# Shaping a nanobody against a Vibrio zinc finger protein

The target is a zinc finger DksA/TraR C4-type domain-containing protein from Vibrio.

Target sequence: MKHLARIEVAISEKKESLKSLEEKYKSLDINDCTDQLDRSQVNEERDRIQALINQKNASLIQCERVKVFLSSNPDFDDCCLECGEELNLNRLEKFPEKLRCIDCEK

Starting nanobody, numbered sequentially along its chain: EVQLVESGGGLVQPGRSLTLSCAASGFTVSTYFMGWYRQAPGKQRELVAAIFRGYIMYADSVKGRFTISRDNAKNSIYLQMNSLRPEDTALYYCAAGDFNYPDDYWGQGTQVTVSS

Predicted complex (target, then binder):
């Protein structure tokens, strides 16, 4: 699968996951809780879901940026943007948005 | 302190041109990802054009109409917008940061309105 096609699939998957997380977040209504313990548990779950939403949003933004990059630079050679070494193909298959190799990744 | 100040927005008729400017301070534009984003009401913010090292990038919707450029002496980037369309109406933001991590610095934005 070409790199641009992989990034487009990743974008689609992340958008669906984000929609599911947002729906789950909305279903956790603190106003339906009847006591303090229930409210505390719902708040903890809402905080956990919000953190996942934030992580997914950041990943999606990076994927969109890489999509625009690849579309504008079709001759890109799949080399690390930092050191120039070839990106690992198995890593790129799983994380098409990561254009720095693992040694340059912080 | 990092600052990005956009200018050049306005109201224009379809088919006309505008040039946006972004003056940067607190860092050197030549070493960072620098880009223009836009956001129309009720829509997600989208990348319009960017410069990163020797690479230039454009969203498909603006290719052939918009041109990004960098002036290292003025520590600025520009967006030349030709053949403007009503769908280009948006708040345009200058952003700077690391290409690989979306924790960019942002300006306050400049409004572009394309209407007859």
């Amino acid at each position: 699968m070409k790199h641009l096609a992989r990034i487009e699939v990743a974008i689609s998957e992340k958008k669906e996951s984000l929609k599911s997380l947002e729906e789950k977040y909305k279903s956790l209504d603190i106003n339906d809780c009847t006591d303090q313990l229930d409210r505390s548990q719902v708040n903890e779950e809402r905080d956990r879901i919000q953190a996942l939403i934030n992580q997914k949003n950041a990943s999606l933004i990076q994927c969109e940026r890489v999509k625009v990059f690849l579309s504008s630079n079709p001759d890109f050679d799949d080399c690390c943007l930092e050191c120039g070494e070839e990106l690992n193909l198995n890593r790129l298959e799983k994380f098409p948005e990561k254009l720095r190799c693992i040694d340059c990744e912080k | 302190e990092v600052q990005l100040v956009e200018s050049g927005g306005g109201l224009v008729q379809p088919g006309r041109s505008l040039t946006l400017s972004c003056a940067a301070s607190g860092f050197t534009v030549s070493t960072y990802f620098m880009g223009w984003y836009r956001q129309a009401p009720g829509k997600q913010r989208e990348l319009v054009a960017a410069i990163f090292r020797g690479y230039i990038m454009y969203a498909d919707s603006v290719k052939g109409r918009f041109t990004i450029s960098r002036d290292n002496a003025k520590n600025s980037i520009y967006l030349q917008m030709n053949s403007l369309r009503p769908e280009d109406t948006a708040l345009y933001y200058c952003a700077a940061g690391d290409f690989n991590y979306p924790d960019d610095y942002w300006g306050q934005g400049t409004q572009v309105t394309v209407s007859s």

All structures and binding changes here are computed predictions, not measurements.

## The CDR2 and CDR3 contacts

The binder's Ala59 grazes target Val68, and its Asn100 rests against target Arg100. Following Ala59 to Ile and Asn100 to Tyr, how does the candidate compare with the starting nanobody?

Result: It is predicted to bind better and becomes the working design. Ile59 settles against Val68, while Tyr100 contacts target Gln62, Leu99 and Arg100 and hydrogen-bonds to the backbone of Glu97 and Leu99. Both larger side chains plausibly fill empty space, though their contributions cannot be separated.

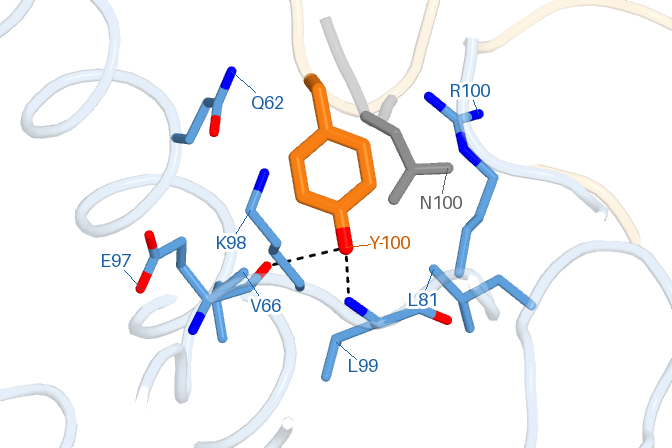
Asn100 to Tyr, with the old side chain gray, the new one orange, and target residues including Gln62, Glu97, Leu99 and Arg100 blue. Dashes in these pictures mark polar contacts in a single prediction; the description keeps to bonds found in a majority of the models.

In CDR3, Phe99 lies against target Val66, Phe69 and Leu81, and its backbone hydrogen-bonds to Arg65. Does Phe99 to Ser weaken binding?

Result: Yes, predicted binding falls steeply, and the candidate cannot be placed reliably on the target. A small polar side chain probably cannot cover this hydrophobic patch, so Phe99 stays.

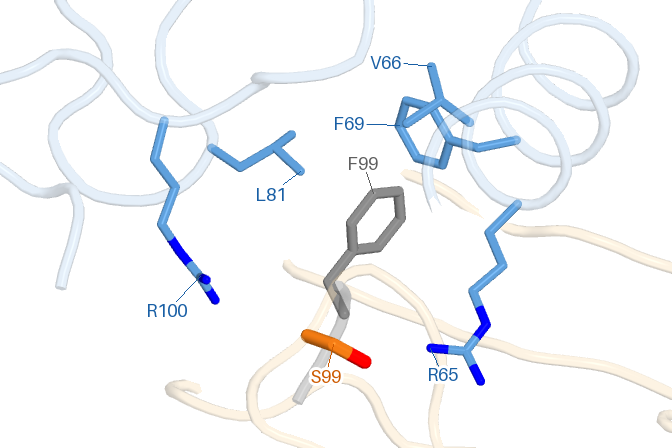
Phe99 to Ser, with target Arg65, Val66, Phe69 and Leu81.

The binder's Asp98 forms a salt bridge with target Arg100 and a backbone hydrogen bond to Arg65. What does Asp98 to Trp do to binding?

Result: It impairs predicted binding and is dropped. Trp98 trades those bonds for contact with target Leu81, Glu82 and Arg100, and binder Arg53 shifts from a salt bridge with Glu82 to its backbone. The bulky ring may crowd this polar corner.

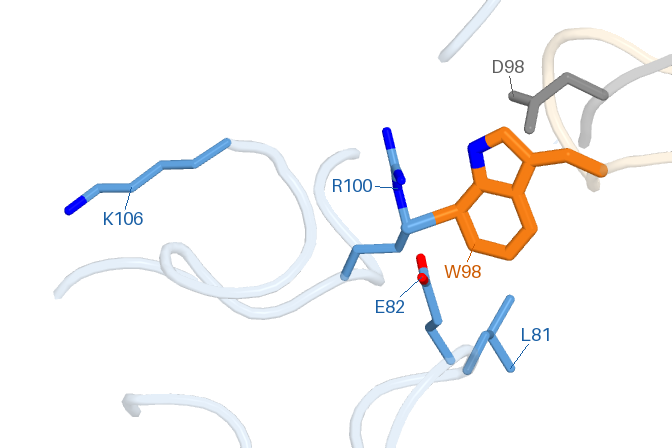
Asp98 to Trp, beside target Leu81, Glu82 and Arg100.

In CDR2, Tyr55 touches target Phe69 and Leu81. After Tyr55 to Leu, how does the candidate compare with the working design?

Result: It is expected to bind worse, so Tyr55 remains. Leucine keeps the contact with Phe69 but loses Leu81, suggesting that the ring's reach matters as well as its hydrophobicity.

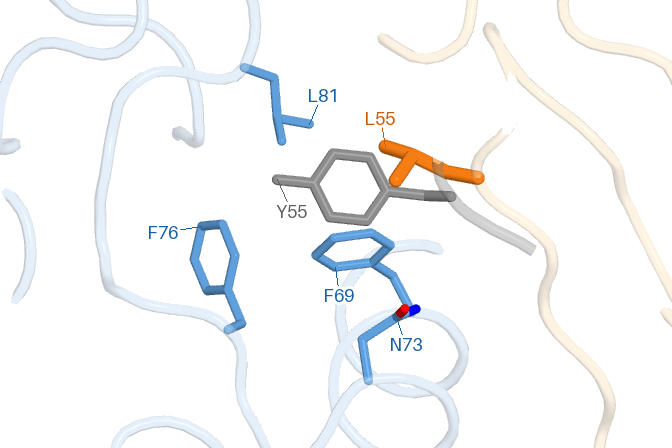
Tyr55 to Leu, with target Phe69, Asn73, Phe76 and Leu81.

The binder's Ile59 sits against target Val68. Does Ile59 to Arg weaken binding?

Result: No, predicted binding looks about the same, and the working design keeps Ile59. Arg59 only brushes Val68, while binder Tyr100 gains a hydrogen bond to target Glu82. Snug packing here may be dispensable, or shifts elsewhere may compensate.

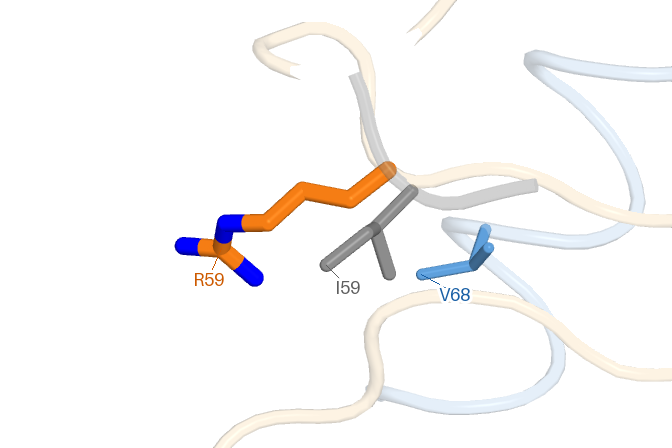
Ile59 to Arg, next to target Val68.

## CDR1 and the neighboring loops

The binder's Phe33 leans on target Arg65, and its Phe52 on target Leu81. What do Phe33 to Ile and Phe52 to Glu do together?

Result: They severely impair predicted binding, leave no trustworthy model of the complex, and are discarded. Losing two rings while putting a charge beside a leucine is a plausible cause, but either substitution could dominate.

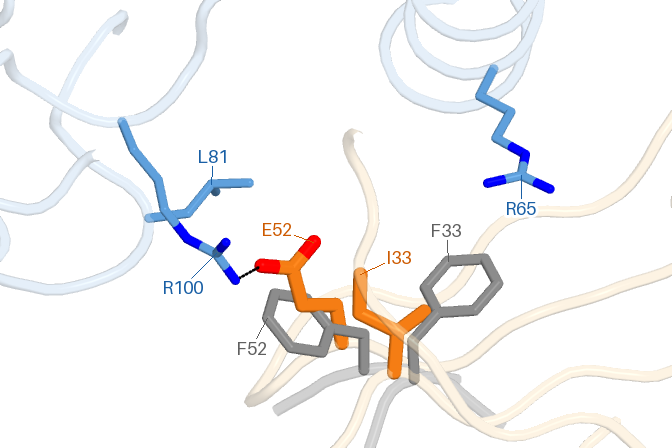
Phe33 to Ile and Phe52 to Glu, with target Arg65, Leu81 and Arg100.

While binder Phe33 contacts target Arg65, Tyr101 in CDR3 only skims target Gln62 and Arg100, and binder Asp103 has no lasting contact. How does a candidate with Phe33 to Trp, Tyr101 to Leu and Asp103 to Ser compare?

Result: It is predicted to bind better, and all three substitutions enter the working design. Trp33 reaches target Phe69, whereas Leu101 and Ser103 make no consistent contact. Binder Arg53 also exchanges its salt bridge with target Glu82 for a bond to that residue's backbone. The larger ring on the hydrophobic patch is an appealing explanation, but its effect is not isolated.

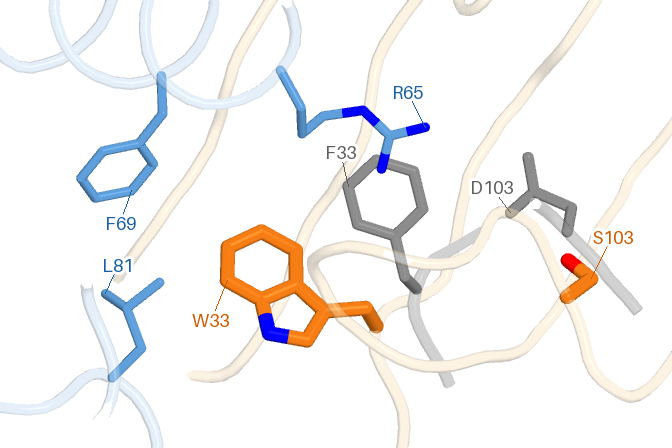
Phe33 to Trp and Asp103 to Ser, with target Arg65, Phe69 and Leu81.

## Polar contacts with target Ser72, Asn73, Glu82 and Arg100

The backbone of binder Ile56 hydrogen-bonds to target Asn73. Does Ile56 to Pro weaken binding?

Result: Yes, in the prediction it does, and Ile56 stays. The hydrogen bond survives, so the contacts do not explain the loss. Proline's constrained backbone may suit CDR2 poorly.

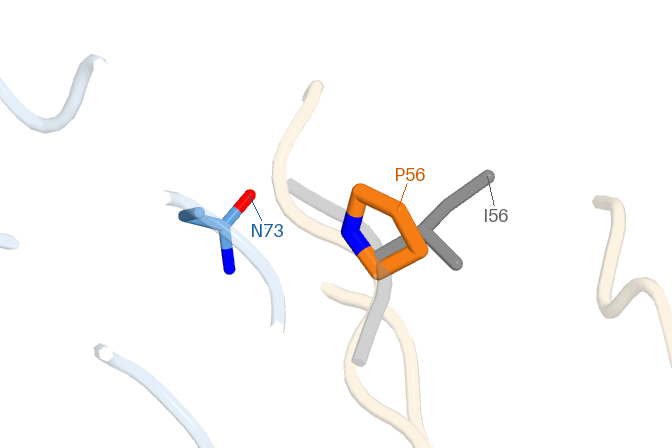
Ile56 to Pro, beside target Asn73.

The binder's Arg53 hydrogen-bonds to the backbone of target Glu82, and its Tyr58 uses its own backbone to bond to target Ser72. What is the effect of Arg53 to Tyr with Tyr58 to Trp?

Result: Modelled binding is greatly impaired, and neither is kept. Trp58 preserves the bond to Ser72, but Tyr53 loses touch with the target. That casts suspicion on position 53 without clearing the tryptophan.

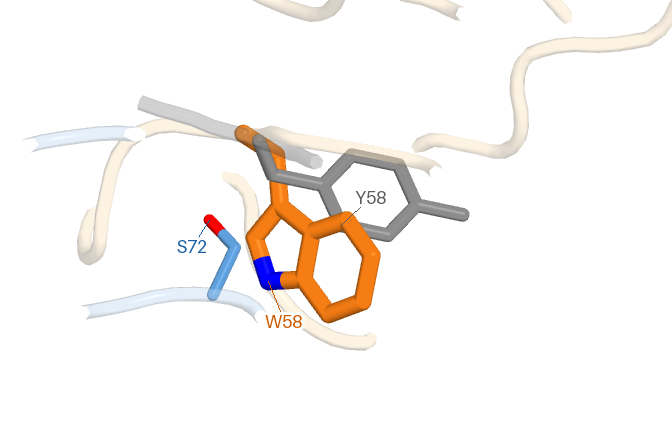
Tyr58 to Trp, beside target Ser72.

The binder's Asp98 still pairs with the charge of target Arg100. Following Asp98 to Asn, how does the candidate compare?

Result: It is predicted to bind comparably, and Asp98 is retained. Asn98 only grazes target Glu82 and Arg100, while binder Trp33 gains contacts with target Leu81 and binder Tyr55 bonds to target Asp77. The salt bridge seems replaceable when size and shape are preserved, perhaps helped by those gains.

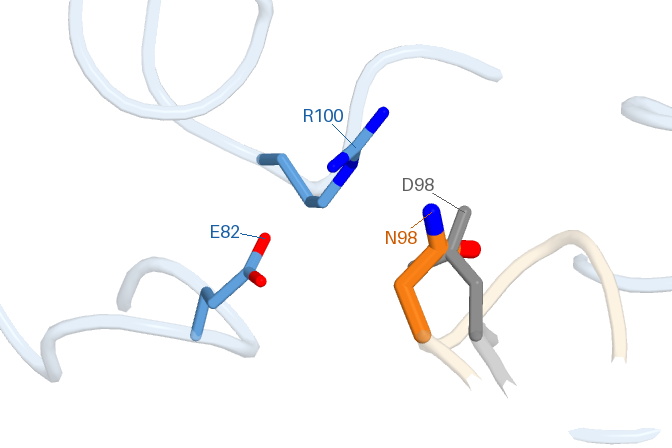
Asp98 to Asn, with target Glu82 and Arg100.

## Along the target helix

The binder's Met57 lies across target Arg65, Val68 and Phe69. Its Tyr100 touches target Gln62 and Arg100 and bonds to the backbone of Glu97 and Leu99. Does Met57 to Phe, together with Tyr100 to Asn, weaken binding?

Result: Yes, the predicted loss is large, no dependable binding arrangement emerges, and the pair is rejected. Asparagine probably lacks tyrosine's reach, and a rigid ring may fit the helix less well than flexible methionine.

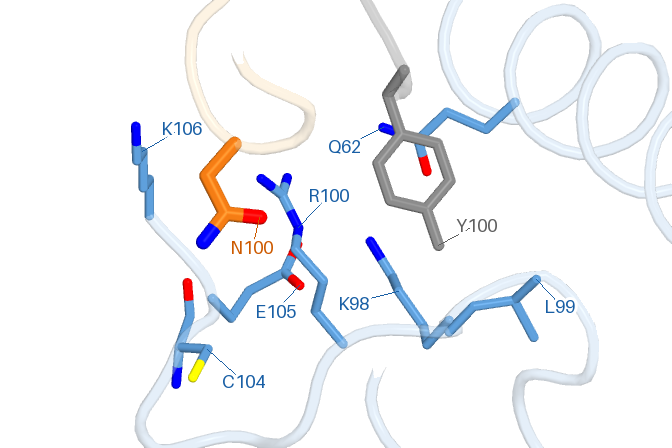
Tyr100 to Asn, with the candidate laid onto the earlier design's pose near target Gln62, Leu99 and Arg100.

In CDR3, Leu101 has no stable partner on the target. What does Leu101 to Tyr, a return to the starting residue, do?

Result: It enhances predicted binding and joins the working design. Tyr101 now rests on target Ile61 and hydrogen-bonds to Gln62. Target Arg65 gains a bond with the backbone of binder Tyr100 and loses one with binder Tyr37. A ring with a polar tip seems suited to this mixed surface, so the earlier gain probably came from Trp33, Ser103 or both.

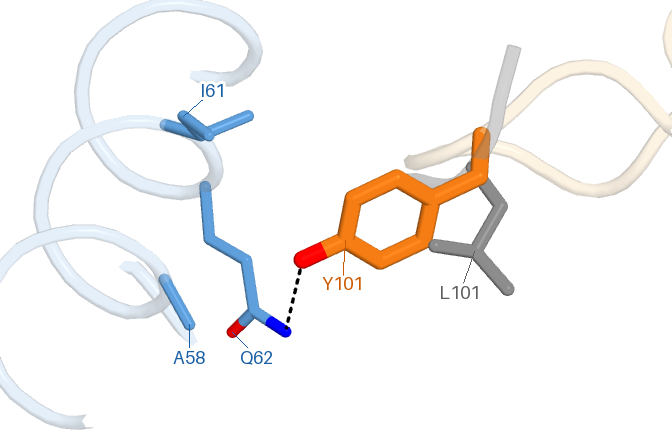
Leu101 to Tyr, with target Ala58, Ile61 and Gln62.

The binder's Met57 still covers target Arg65, Val68 and Phe69, and its Tyr100 links the helix to the target loop around Leu99. How does a candidate with Met57 to Leu and Tyr100 to Asn compare?

Result: It is expected to bind far worse, has no reliable placement, and is set aside. Two different residues at position 57 now fare badly alongside Asn100, which points toward the shared loss of tyrosine without proving it.

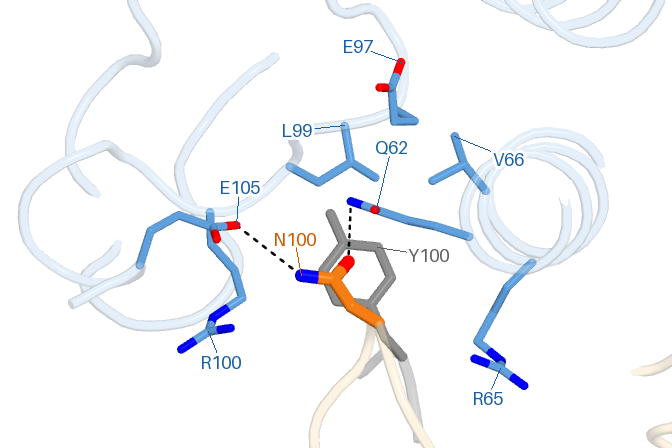
Tyr100 to Asn, with target Gln62, Arg65, Glu97, Leu99 and Arg100.

The binder's Tyr100 bonds to the target backbone at Glu97 and Leu99, while its Tyr101 engages target Ile61 and Gln62. Do Tyr100 to Phe and Tyr101 to Arg weaken binding?

Result: Yes, computed binding drops sharply, and both tyrosines stay. Phe100 touches target Leu81, Leu99 and Arg100 without any hydrogen bonds, and Arg101 merely brushes target Arg65. The missing hydroxyl, a positive charge near another arginine, or both could be responsible.

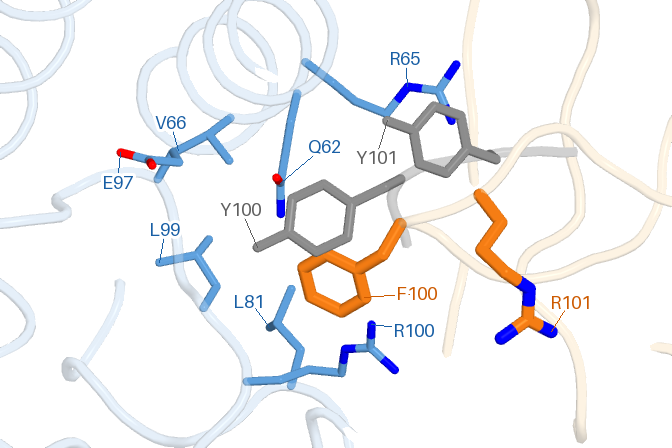
Tyr100 to Phe and Tyr101 to Arg, with target Gln62, Arg65, Leu81, Leu99 and Arg100.

The binder's Met57 spans target Arg65, Val68 and Phe69, its Tyr58 bonds to target Ser72, and its Tyr100 bridges helix and loop. What do Met57 to Val, Tyr58 to Phe and Tyr100 to Leu do?

Result: They heavily impair predicted binding and are not carried forward. Phe58 keeps its backbone bond, but Val57 reaches only Phe69, and Leu100 sits on target Arg65 and Phe69, away from the loop. Shorter side chains at positions 57 and 100 may let the binder slip.

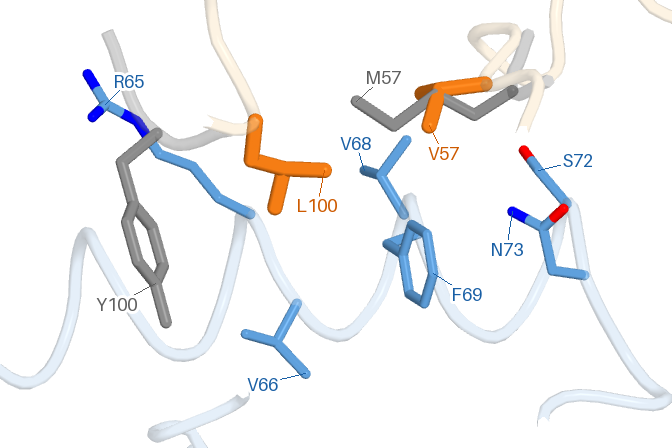
Tyr100 to Leu and Met57 to Val, with the old binder laid onto the new pose near target Arg65, Val68 and Phe69.

## The target loops and Val68

In CDR2, Arg53 reaches the backbone of target Glu82. Following Arg53 to Thr alone, how does the candidate compare?

Result: It is predicted to bind far worse, so Arg53 remains. Threonine, like tyrosine before it, finds no lasting contact. Arginine's long, positively charged side chain probably suits both the distance and the acidic neighbor.

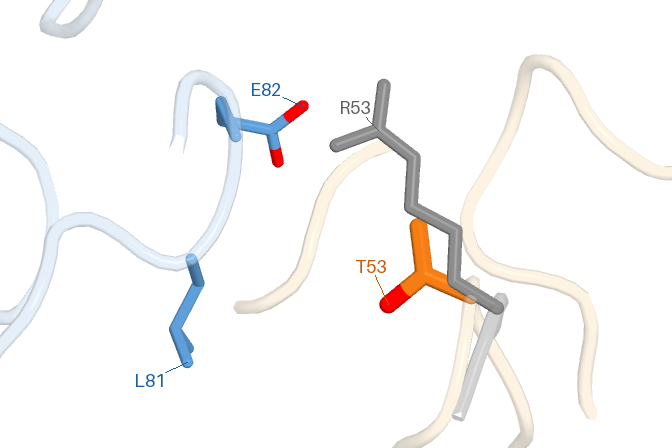
Arg53 to Thr, beside target Leu81 and Glu82.

The binder's Tyr100 contacts target Gln62 and Arg100 and hydrogen-bonds with Arg65, Glu97 and Leu99. Does Tyr100 to Gln weaken binding?

Result: Yes, by a wide predicted margin, and Tyr100 stays. Gln100 touches target Val66 and keeps the bond to the Glu97 backbone but loses the rest. This single substitution suggests that a polar tip is insufficient without the ring that positions it.

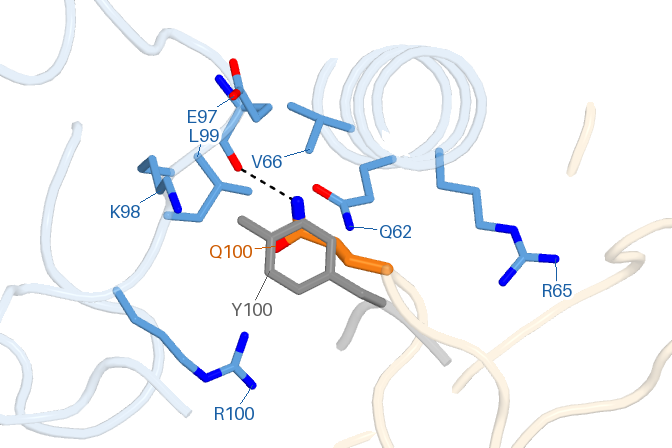
Tyr100 to Gln, with target Gln62, Val66, Glu97, Leu99 and Arg100.

The binder's Ile56 has its backbone bond to target Asn73, and its Asp98 the salt bridge to target Arg100. What happens when Ile56 to Pro accompanies Asp98 to Thr?

Result: Modelled binding is strongly impaired, and both are dropped. Pro56 keeps its bond, Thr98 disengages, and binder Ile59 leaves target Val68. Proline alone cost less in an earlier design, so branched threonine may add a penalty that asparagine avoids.

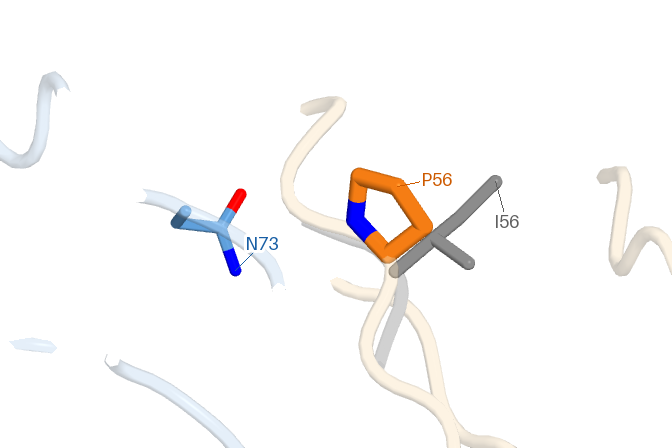
Ile56 to Pro, with target Asn73.

In the working design, Ile59 rests against target Val68. Following Ile59 to Tyr, how does the candidate compare?

Result: It is predicted to bind far worse, and Ile59 is kept. Tyr59 hardly meets Val68, but the same was true of the tolerated arginine, so that lost contact is not explanation enough. A broad, rigid ring may be harder to accommodate.

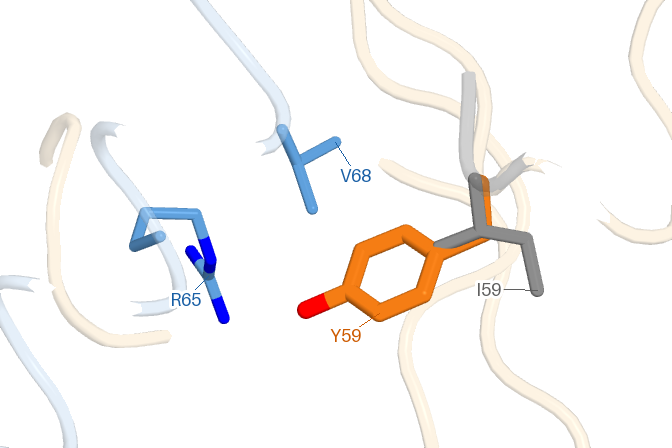
Ile59 to Tyr, near target Arg65 and Val68.

## The whole interface

The best design carries Phe33 to Trp, Ala59 to Ile, Asn100 to Tyr and Asp103 to Ser. It is predicted to bind far better than the starting nanobody, with a confidently modelled interface.

Final sequence: EVQLVESGGGLVQPGRSLTLSCAASGFTVSTYWMGWYRQAPGKQRELVAAIFRGYIMYIDSVKGRFTISRDNAKNSIYLQMNSLRPEDTALYYCAAGDFYYPSDYWGQGTQVTVSS

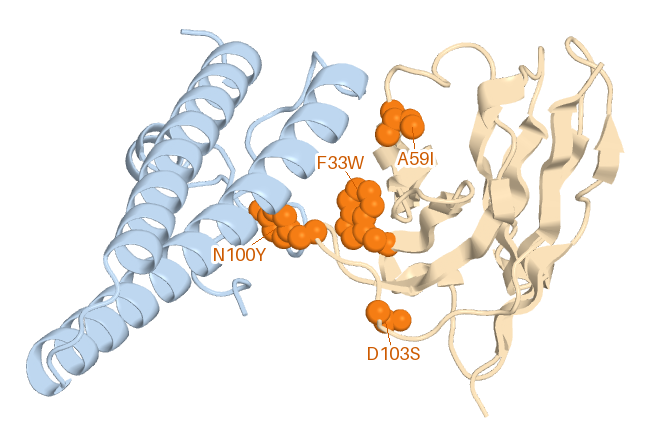
The final complex, with the target pale blue, the binder pale orange, and side chains that differ from the start as orange spheres.

The predictions favor a binder that covers the target's hydrophobic patch around Phe69 and Leu81 with aromatic rings, here Phe99, Tyr55 and Trp33. They favor tyrosine at binder position 100, bridging the helix and the loop backbone, and at 101, meeting target Ile61 and Gln62. They also favor arginine at binder position 53, reaching target Glu82. Flexible Met57 appears to suit the helix, although neither it nor Trp33 is tested alone.

Binder position 98 accepts aspartate or asparagine, and position 59 isoleucine or arginine. The predictions argue against bulky rings at those two sites, proline at 56, and smaller side chains in place of Arg53, Tyr55, Phe99 or Tyr100.